Mutating a helical minibinder against a DUF3224 protein

Target, a DUF3224 domain-containing protein from Bacillales: MTNSMQVKANFKLTKANEVIFSEIEGGTKLTQGCFTMEYSGGLHGEGVLQELKCYLPDGSATVYGLERITGCIEGKSGSLVLVHDGRYENGELTSHRKVMNGSGTGEWTGIFGEINFESGSADQFTITFDYYIE

Starting binder, 69 residues: SEREELRAMIKEAKKNFKEFQKERKEALAEASDGLSPEEQKQMLKQFQSMATDMQMNIFMLQVYLMLVN

Co-folded model of the target and the binder:
Amino acid sequence: MTNSMQVKANFKLTKANEVIFSEIEGGTKLTQGCFTMEYSGGLHGEGVLQELKCYLPDGSATVYGLERITGCIEGKSGSLVLVHDGRYENGELTSHRKVMNGSGTGEWTGIFGEINFESGSADQFTITFDYYIE
Amino acid sequence: SEREELRAMIKEAKKNFKEFQKERKEALAEASDGLSPEEQKQMLKQFQSMATDMQMNIFMLQVYLMLVN
């Protein structure tokens, strides 16, 4: 098995918006979010995310999204798409983000990878990106 | 500062949500003694709608905190 490489990065939001696009009284609320991010550290670049949530009656939410990252990892430049799959509960986000196969461009052509992210109660966010390039 | 105010608002909102969930459980347990089935159904709808509203508000406060960073 090929061992993955790993980089760490911080990110911050540069734009954010969320709107309800469908709701049932006493039931679920469906939202769409549009977010842009700046990454710094082992991954340097920008992310653009479209995110869908379903807020459940128990007050939690399921979270799905697509994020395109364009940037640089240790001198290699390219873009990729992450598929987000997560849960928001009690003010905390847990999210698994996997590189969509075939999405890599530039020096990231053939890239695979994933992020397991937990926000906790922090207002500064770091990620660990595990990846390899074929 | 704006960051400190948002942190305080988030802490307050999380506390209020936790208290709301406790009150919801207690109110539903009492409702069988004093409310009609129709009234119990409306109370449940109200609690569920409030729960989703409160979580969405907490999320948006956290988003605002990240934006003022």

The site is a set of target strands and their adjoining loops. Binder helix 2 makes most of the contacts, running from target G26 past K29, Y55 and Y88 to L13 and F125, while helix 1 reaches target D58, G59, G91 and D123. All structures are predicted, and every change in binding is a computational model's assessment of them, not a measurement. The parent is the best design so far, and residues belong to the binder unless assigned to the target.

Round 1 is K45S+Q55T+M56T, all in helix 2. K45 rests on target G26, Q55 on target Y55 and G59, and M56 on target I20, T31 and Y55. Following these mutations, predicted binding is essentially unaltered, and the parent stays. T55 adds target Y88, while T56 keeps only target Y55 and S45 makes little contact, so gains and losses may cancel.

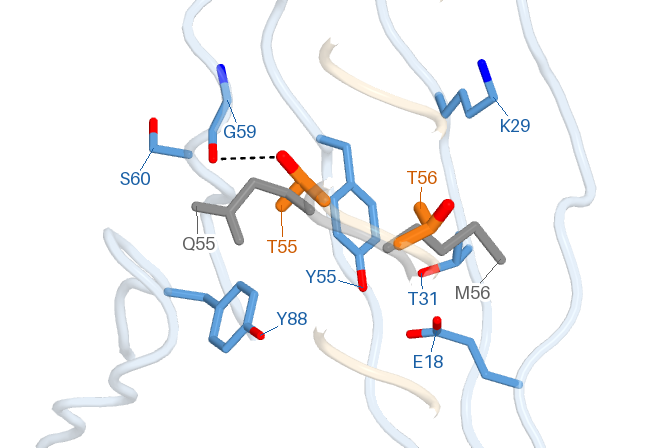
Q55T and M56T near target K29, T31, Y55 and Y88, with old side chains gray, new ones orange and target residues blue. In every panel, a dashed line is a polar contact in that particular model; the discussion ignores those that don't recur across predictions.

Round 2 is Q42E+Q55M+V63E. Q42 has no lasting contact, Q55 hydrogen-bonds to the backbone of target G59, and V63 grazes target L13, A16 and F35. Introducing the set is predicted to raise binding, and it becomes the parent. M55 gives up the hydrogen bond but lies against target Y55, G59, S60 and Y88. E63 meets target F35 and forms a salt bridge with target K53. Either gain may outweigh the costs: E42 sits near target E25, E63 near target E18 and E51, and R3 and R7 lose their salt bridges to target D123.

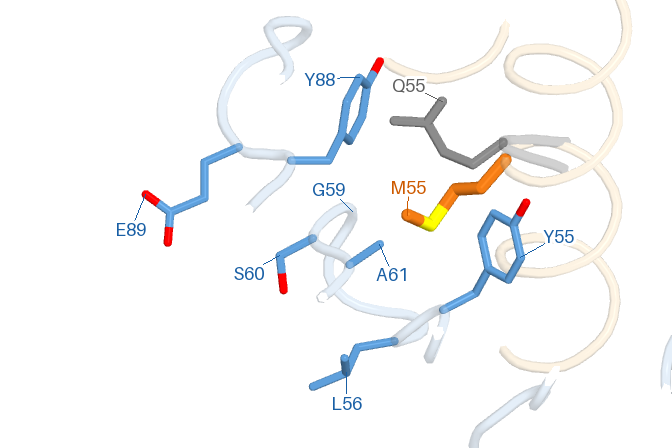
Q55M with target Y55, G59, S60 and Y88.

Round 3 is Q48H+M55Q+L67M. Q48 touches target G26 and P57, M55 target Y55 and Y88, and L67 target L13 through A16. For predicted binding, the combination is detrimental. H48 and Q55 gain backbone hydrogen bonds, but Q55 loses target S60 and Y88, and M67 holds only target L13 and K15. The polar bonds seem not to repay the lost packing.

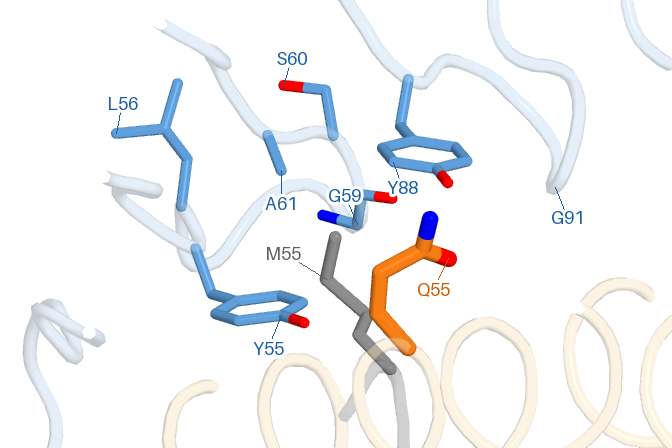
M55Q with target Y55, G59, S60 and Y88.

Round 4 is K45H+N69V. K45 lies against target E25 and G26, and the C-terminal N69 touches target F125 and bonds to the backbone of target F11. After these mutations, the binder shows a computed loss in affinity relative to the parent. H45 keeps only target G26, and V69 only target F125. Valine has no side-chain hydrogen-bonding group, which may contribute.

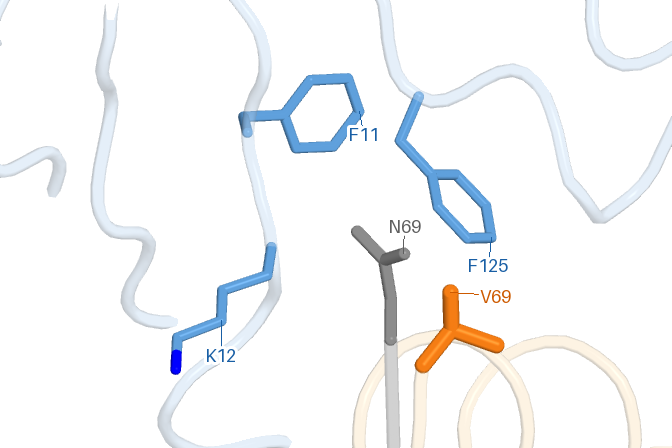
N69V with target F11, K12 and F125.

Round 5 is R24M+K45A+N69H. R24, in helix 1, brushes target P57, while K45 meets target E25 and G26, and N69 target F11 and F125. The modelled affinity trails the parent's by a wide margin. M24 has no stable contact, A45 scarcely reaches the target, and H69 lacks the bond to target F11. Q21 also loses its bond to target P57, so several small losses may add up.

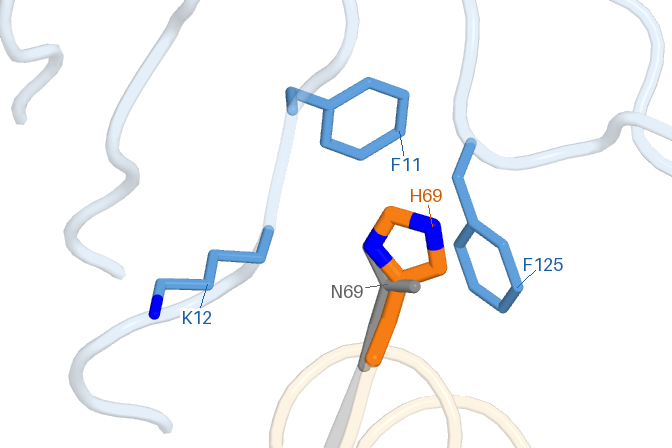
N69H with target F11, K12 and F125.

Round 6 is F59V+L67M. F59 sits against target K53, Y55 and Y88, and L67 along target L13 through A16. Following the pair, predicted binding is enhanced, and both carry forward. V59 keeps the same partners, and M67 all but target T14. In helix 1, K14 trades a backbone bond for a salt bridge to target E92, Q21 shifts to target D58, and R24 bonds to target P57. A smaller residue at 59 may let the helices settle differently, though neither mutation is tested alone.

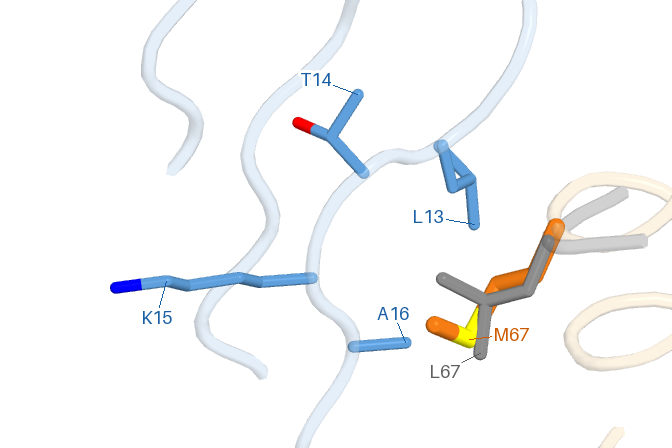
L67M with target L13, T14, K15 and A16.

Round 7 is Q48H+T52S+E63A. Q48 touches target G26 and P57, T52 bonds to target K29 and nestles against target Y55 and L56, and E63 pairs with target K53. Introducing these is expected to lower binding. H48 bonds to the backbone of target G26, but S52 and A63 only skim the surface. Shortening two well-engaged side chains is the likely cost.

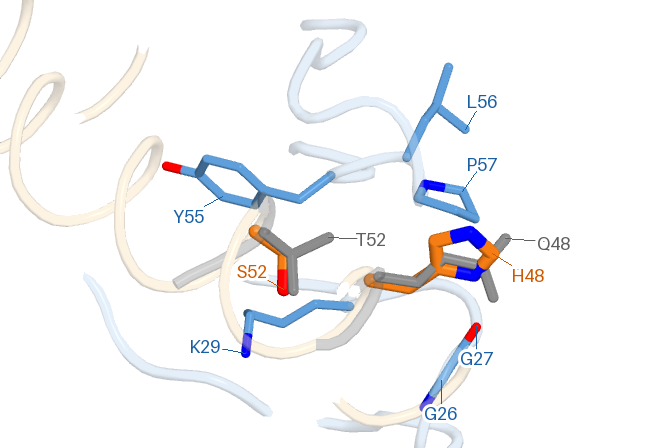
T52S and Q48H with target G26, K29, Y55 and P57.

Round 8 is V59M+E63D+L65V. V59 contacts target K53, Y55 and Y88, E63 target F35 and K53, and L65 target F125. For modelled binding, the set is about neutral and is not kept. M59 holds the same partners, V65 largely withdraws, and D63 retains target F35 without the salt bridge. That bridge therefore looks dispensable, at least in this combination.

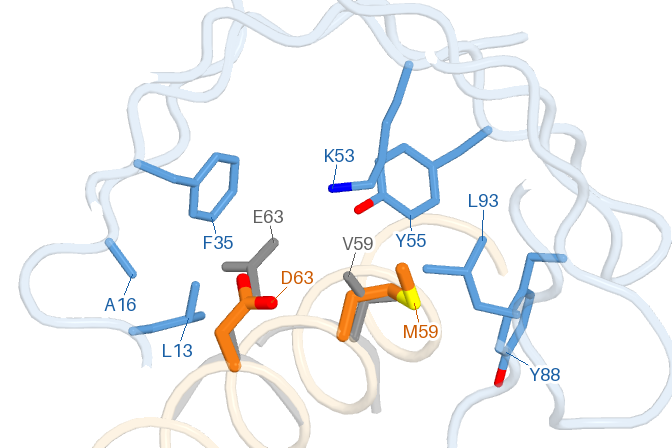
V59M and E63D with target F35, K53, Y55 and Y88.

Round 9 is Q21K+M55Q+E63A. Q21 bonds to the backbone of target D58, M55 covers target Y55, G59, Y88 and G91, and E63 meets target F35 and K53. After the change, the binder shows a large predicted loss in affinity. K21 bonds to target N90 instead. Q55 exchanges target Y88 and G91 for backbone hydrogen bonds, and A63 loses both partners. As in rounds 3 and 7, reduced packing at 55 and 63 is a plausible cause.

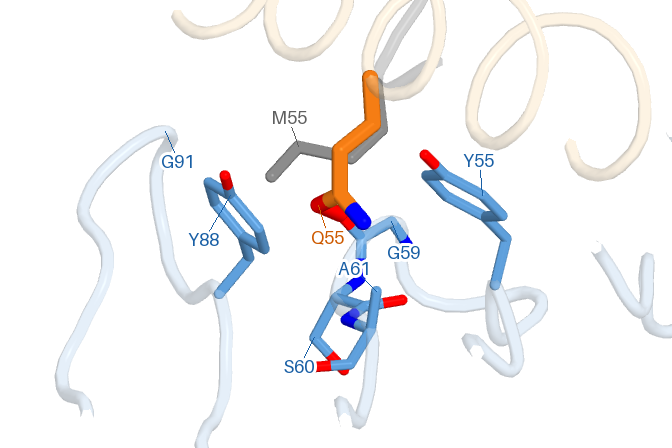
M55Q with target Y55, G59, Y88 and G91.

Round 10 is Q21Y+E63S+N69Y. Q21 bonds to target D58, E63 engages target F35 and K53, and N69 now touches only target F125. The computed affinity falls far short of the parent's. Y21 keeps its bond and Y69 adds one to the backbone of target D123, while S63 makes hardly any contact. Position 63 is the likeliest source, although R24 also loses its bond to target P57.

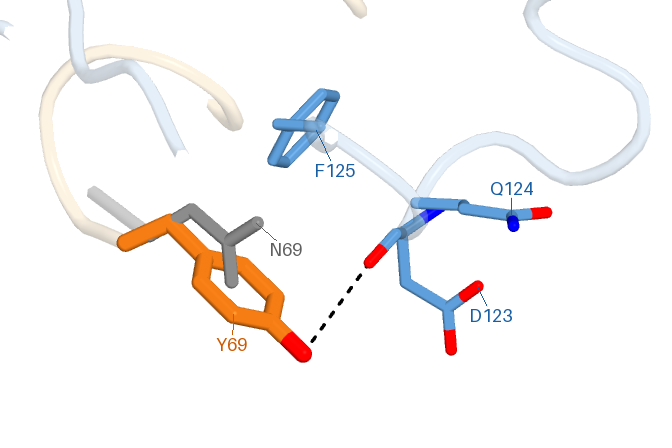
N69Y with target D123, Q124 and F125.

Round 11 is Q48F+Q62N+E63W. Q48 lies on target G26 and P57, Q62 bonds to the backbone of target G91, and E63 pairs with target K53. Following these mutations, predicted binding is sharply reduced. F48 keeps its partners and N62 loses its bond. W63 contacts target L13, E18 and F35 but carries no charge, suggesting that bulk cannot stand in for an acid here.

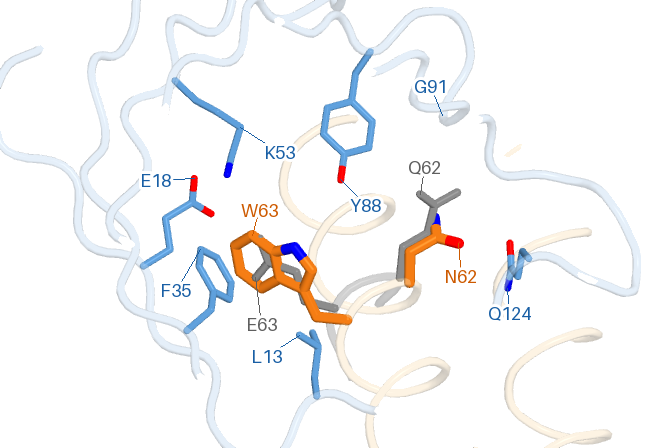
E63W and Q62N with target L13, E18, F35, K53 and G91.

Round 12 is K45Y+Q62L. K45 touches target E25 and G26, and Q62 bonds to target G91. Introducing the pair is predicted to leave binding roughly intact, and the parent stays. Y45 keeps only target G26, and L62 just brushes target Y88. Neither the lysine nor the glutamine's hydrogen bond appears essential.

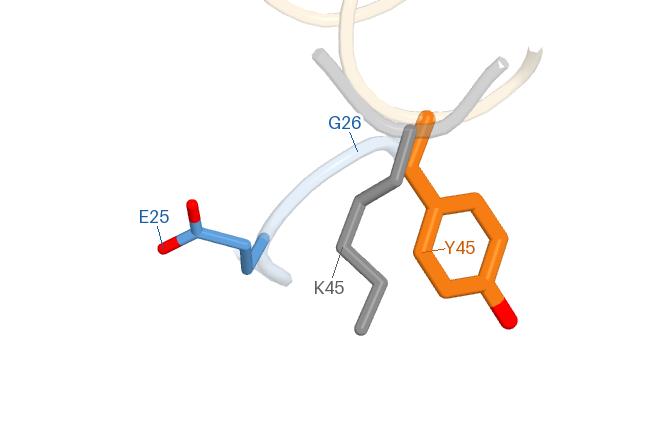
K45Y with target E25 and G26.

Round 13 is K14R+K45R+T52E. K14 pairs with target E92, K45 touches target E25 and G26, and T52 fits against target K29, Y55 and L56. For computed binding, the set is strongly detrimental. E52 gains a salt bridge to target K29, but R14 lacks the one to target E92, R45 leaves target E25, and Q48 and S49 lose hold of target G26. The longer glutamate may displace this part of helix 2.

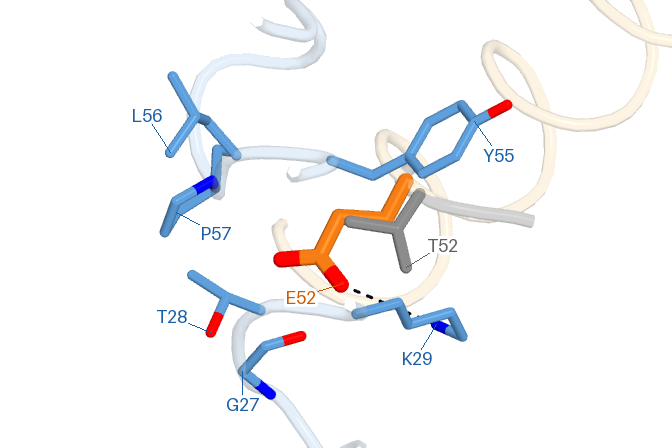
T52E with target K29, Y55, L56 and P57.

Round 14 is D33K+Q62F. D33, in helix 1, has no regular partner, and Q62 bonds to target G91. After both mutations, the binder shows approximate parity in predicted affinity with the parent, which is retained. K33 stays free, and F62 reaches target S119 and F125, perhaps replacing the hydrogen bond with packing of similar worth.

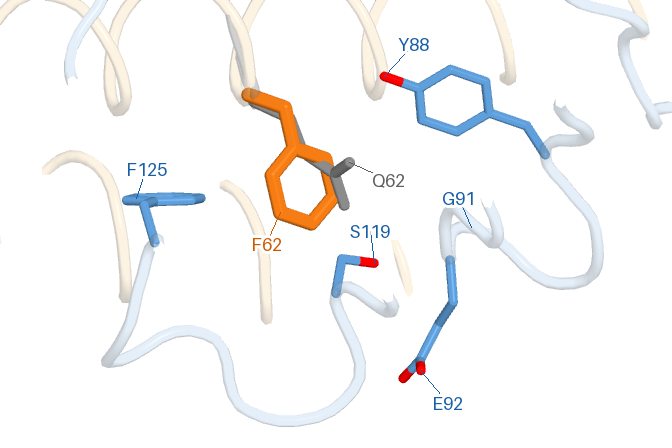
Q62F with target G91, S119 and F125.

Round 15 is D53G+V59I. D53 forms a salt bridge with target K29, and V59 contacts target K53, Y55 and Y88. The modelled affinity trails that of the parent. I59 keeps the same neighbors, but G53 offers no contact, and T52 loses its hydrogen bond to target K29 too. Depriving that lysine of both polar partners probably explains the loss.

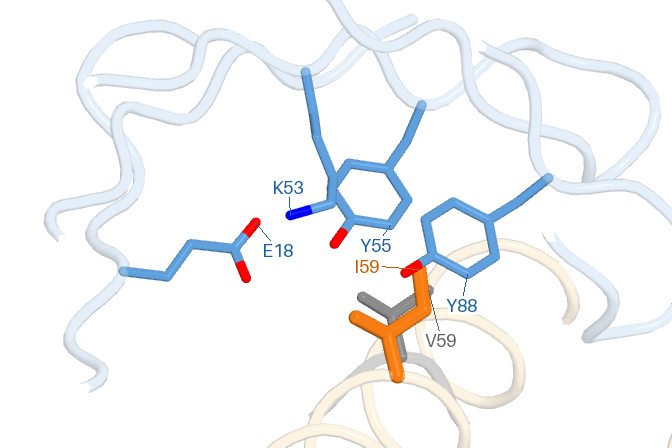
V59I with target K53, Y55 and Y88.

Round 16 is Q48H+S49N+M54G. Q48 rests on target G26 and P57, S49 bonds to the backbone of target G26, and M54 has no lasting contact. Following the set, predicted binding is enhanced, and it becomes the parent. H48 and N49 both bond to the backbone of target G26, while G54 stays off the interface. R24 adds a bond to target D58, M55 reaches target N90, and M60 target E18. A firmer hold on the loop may help, but Q48H also appears in two losing rounds and cannot take the credit alone.

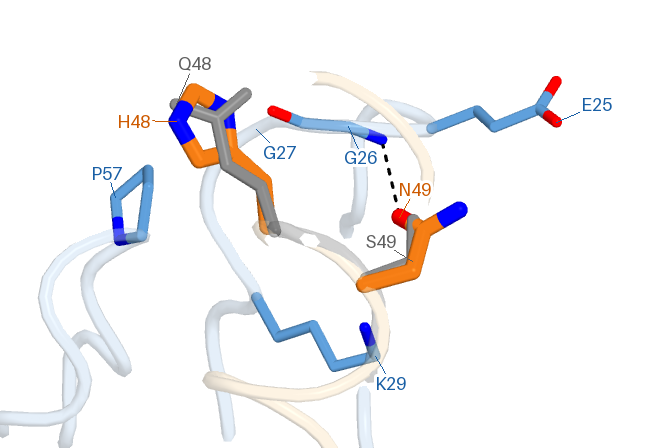
S49N and Q48H with target G26, K29 and P57.

Round 17 is K22A+L35K, in helix 1 and the connecting loop, where neither residue engages the target. Introducing them is expected to leave binding about the same, and they are not kept. A22 and K35 likewise find no partner, which fits positions outside the interface.

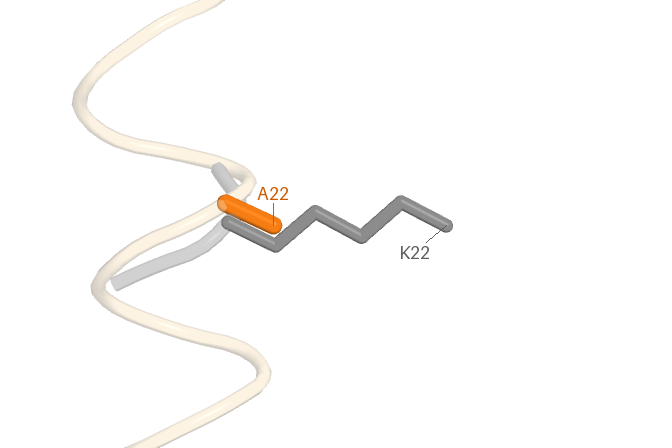
K22A, with no target residue near enough to draw.

Round 18 is R24E+E26A+L35K. R24 bonds to the backbone of target P57 and D58, while E26 and L35 have no stable contact. For predicted binding, the set is roughly neutral, and the parent stands. None of the new residues holds the target, so the arginine's bonds seem to count for little.

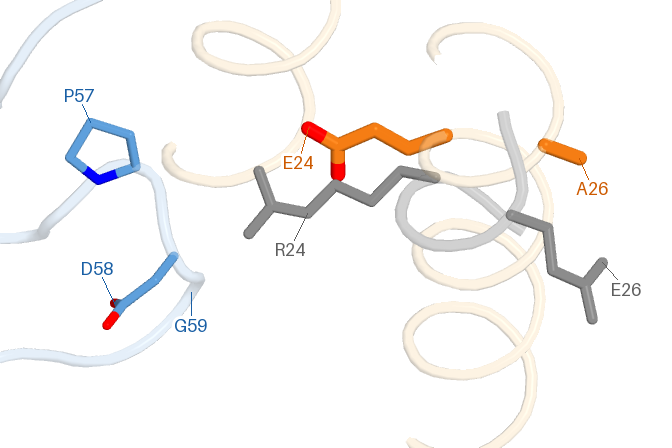
R24E and E26A with target P57, D58 and G59.

The best design carries Q42E+Q48H+S49N+M54G+Q55M+F59V+V63E+L67M, from rounds 2, 6 and 16. It is predicted to bind far better than the start, and its interface is modelled with confidence.

Final binder: SEREELRAMIKEAKKNFKEFQKERKEALAEASDGLSPEEQKEMLKQFHNMATDGMMNIVMLQEYLMMVN

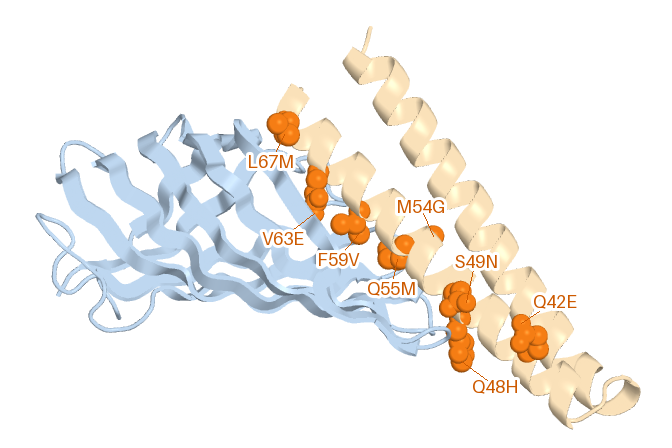
The final complex, with the target pale blue, the binder pale orange and side chains that differ from the start as orange spheres.

The predictions favor an interface carried by helix 2, though each preference is inferred from grouped mutations. At its center they favor nonpolar side chains around target Y55 and Y88, with methionine over glutamine at 55 and valine, or perhaps methionine, at 59. They favor an acid at 63, beside target F35 and K53, and threonine at 52 with aspartate at 53 to engage target K29. On the flanks, the best model has hydrogen-bonding residues at 48 and 49 for the backbone of target G26, and methionines at 66 and 67 against target L13.

Positions 24, 45 and 62 can tolerate quite different side chains, as can the noncontacting 22, 26, 33 and 35. The predictions argue against alanine, serine or tryptophan at 63, serine or glutamate at 52, and glycine at 53. Every set that replaces N69 also lowers predicted binding, although the contacts offer no single explanation.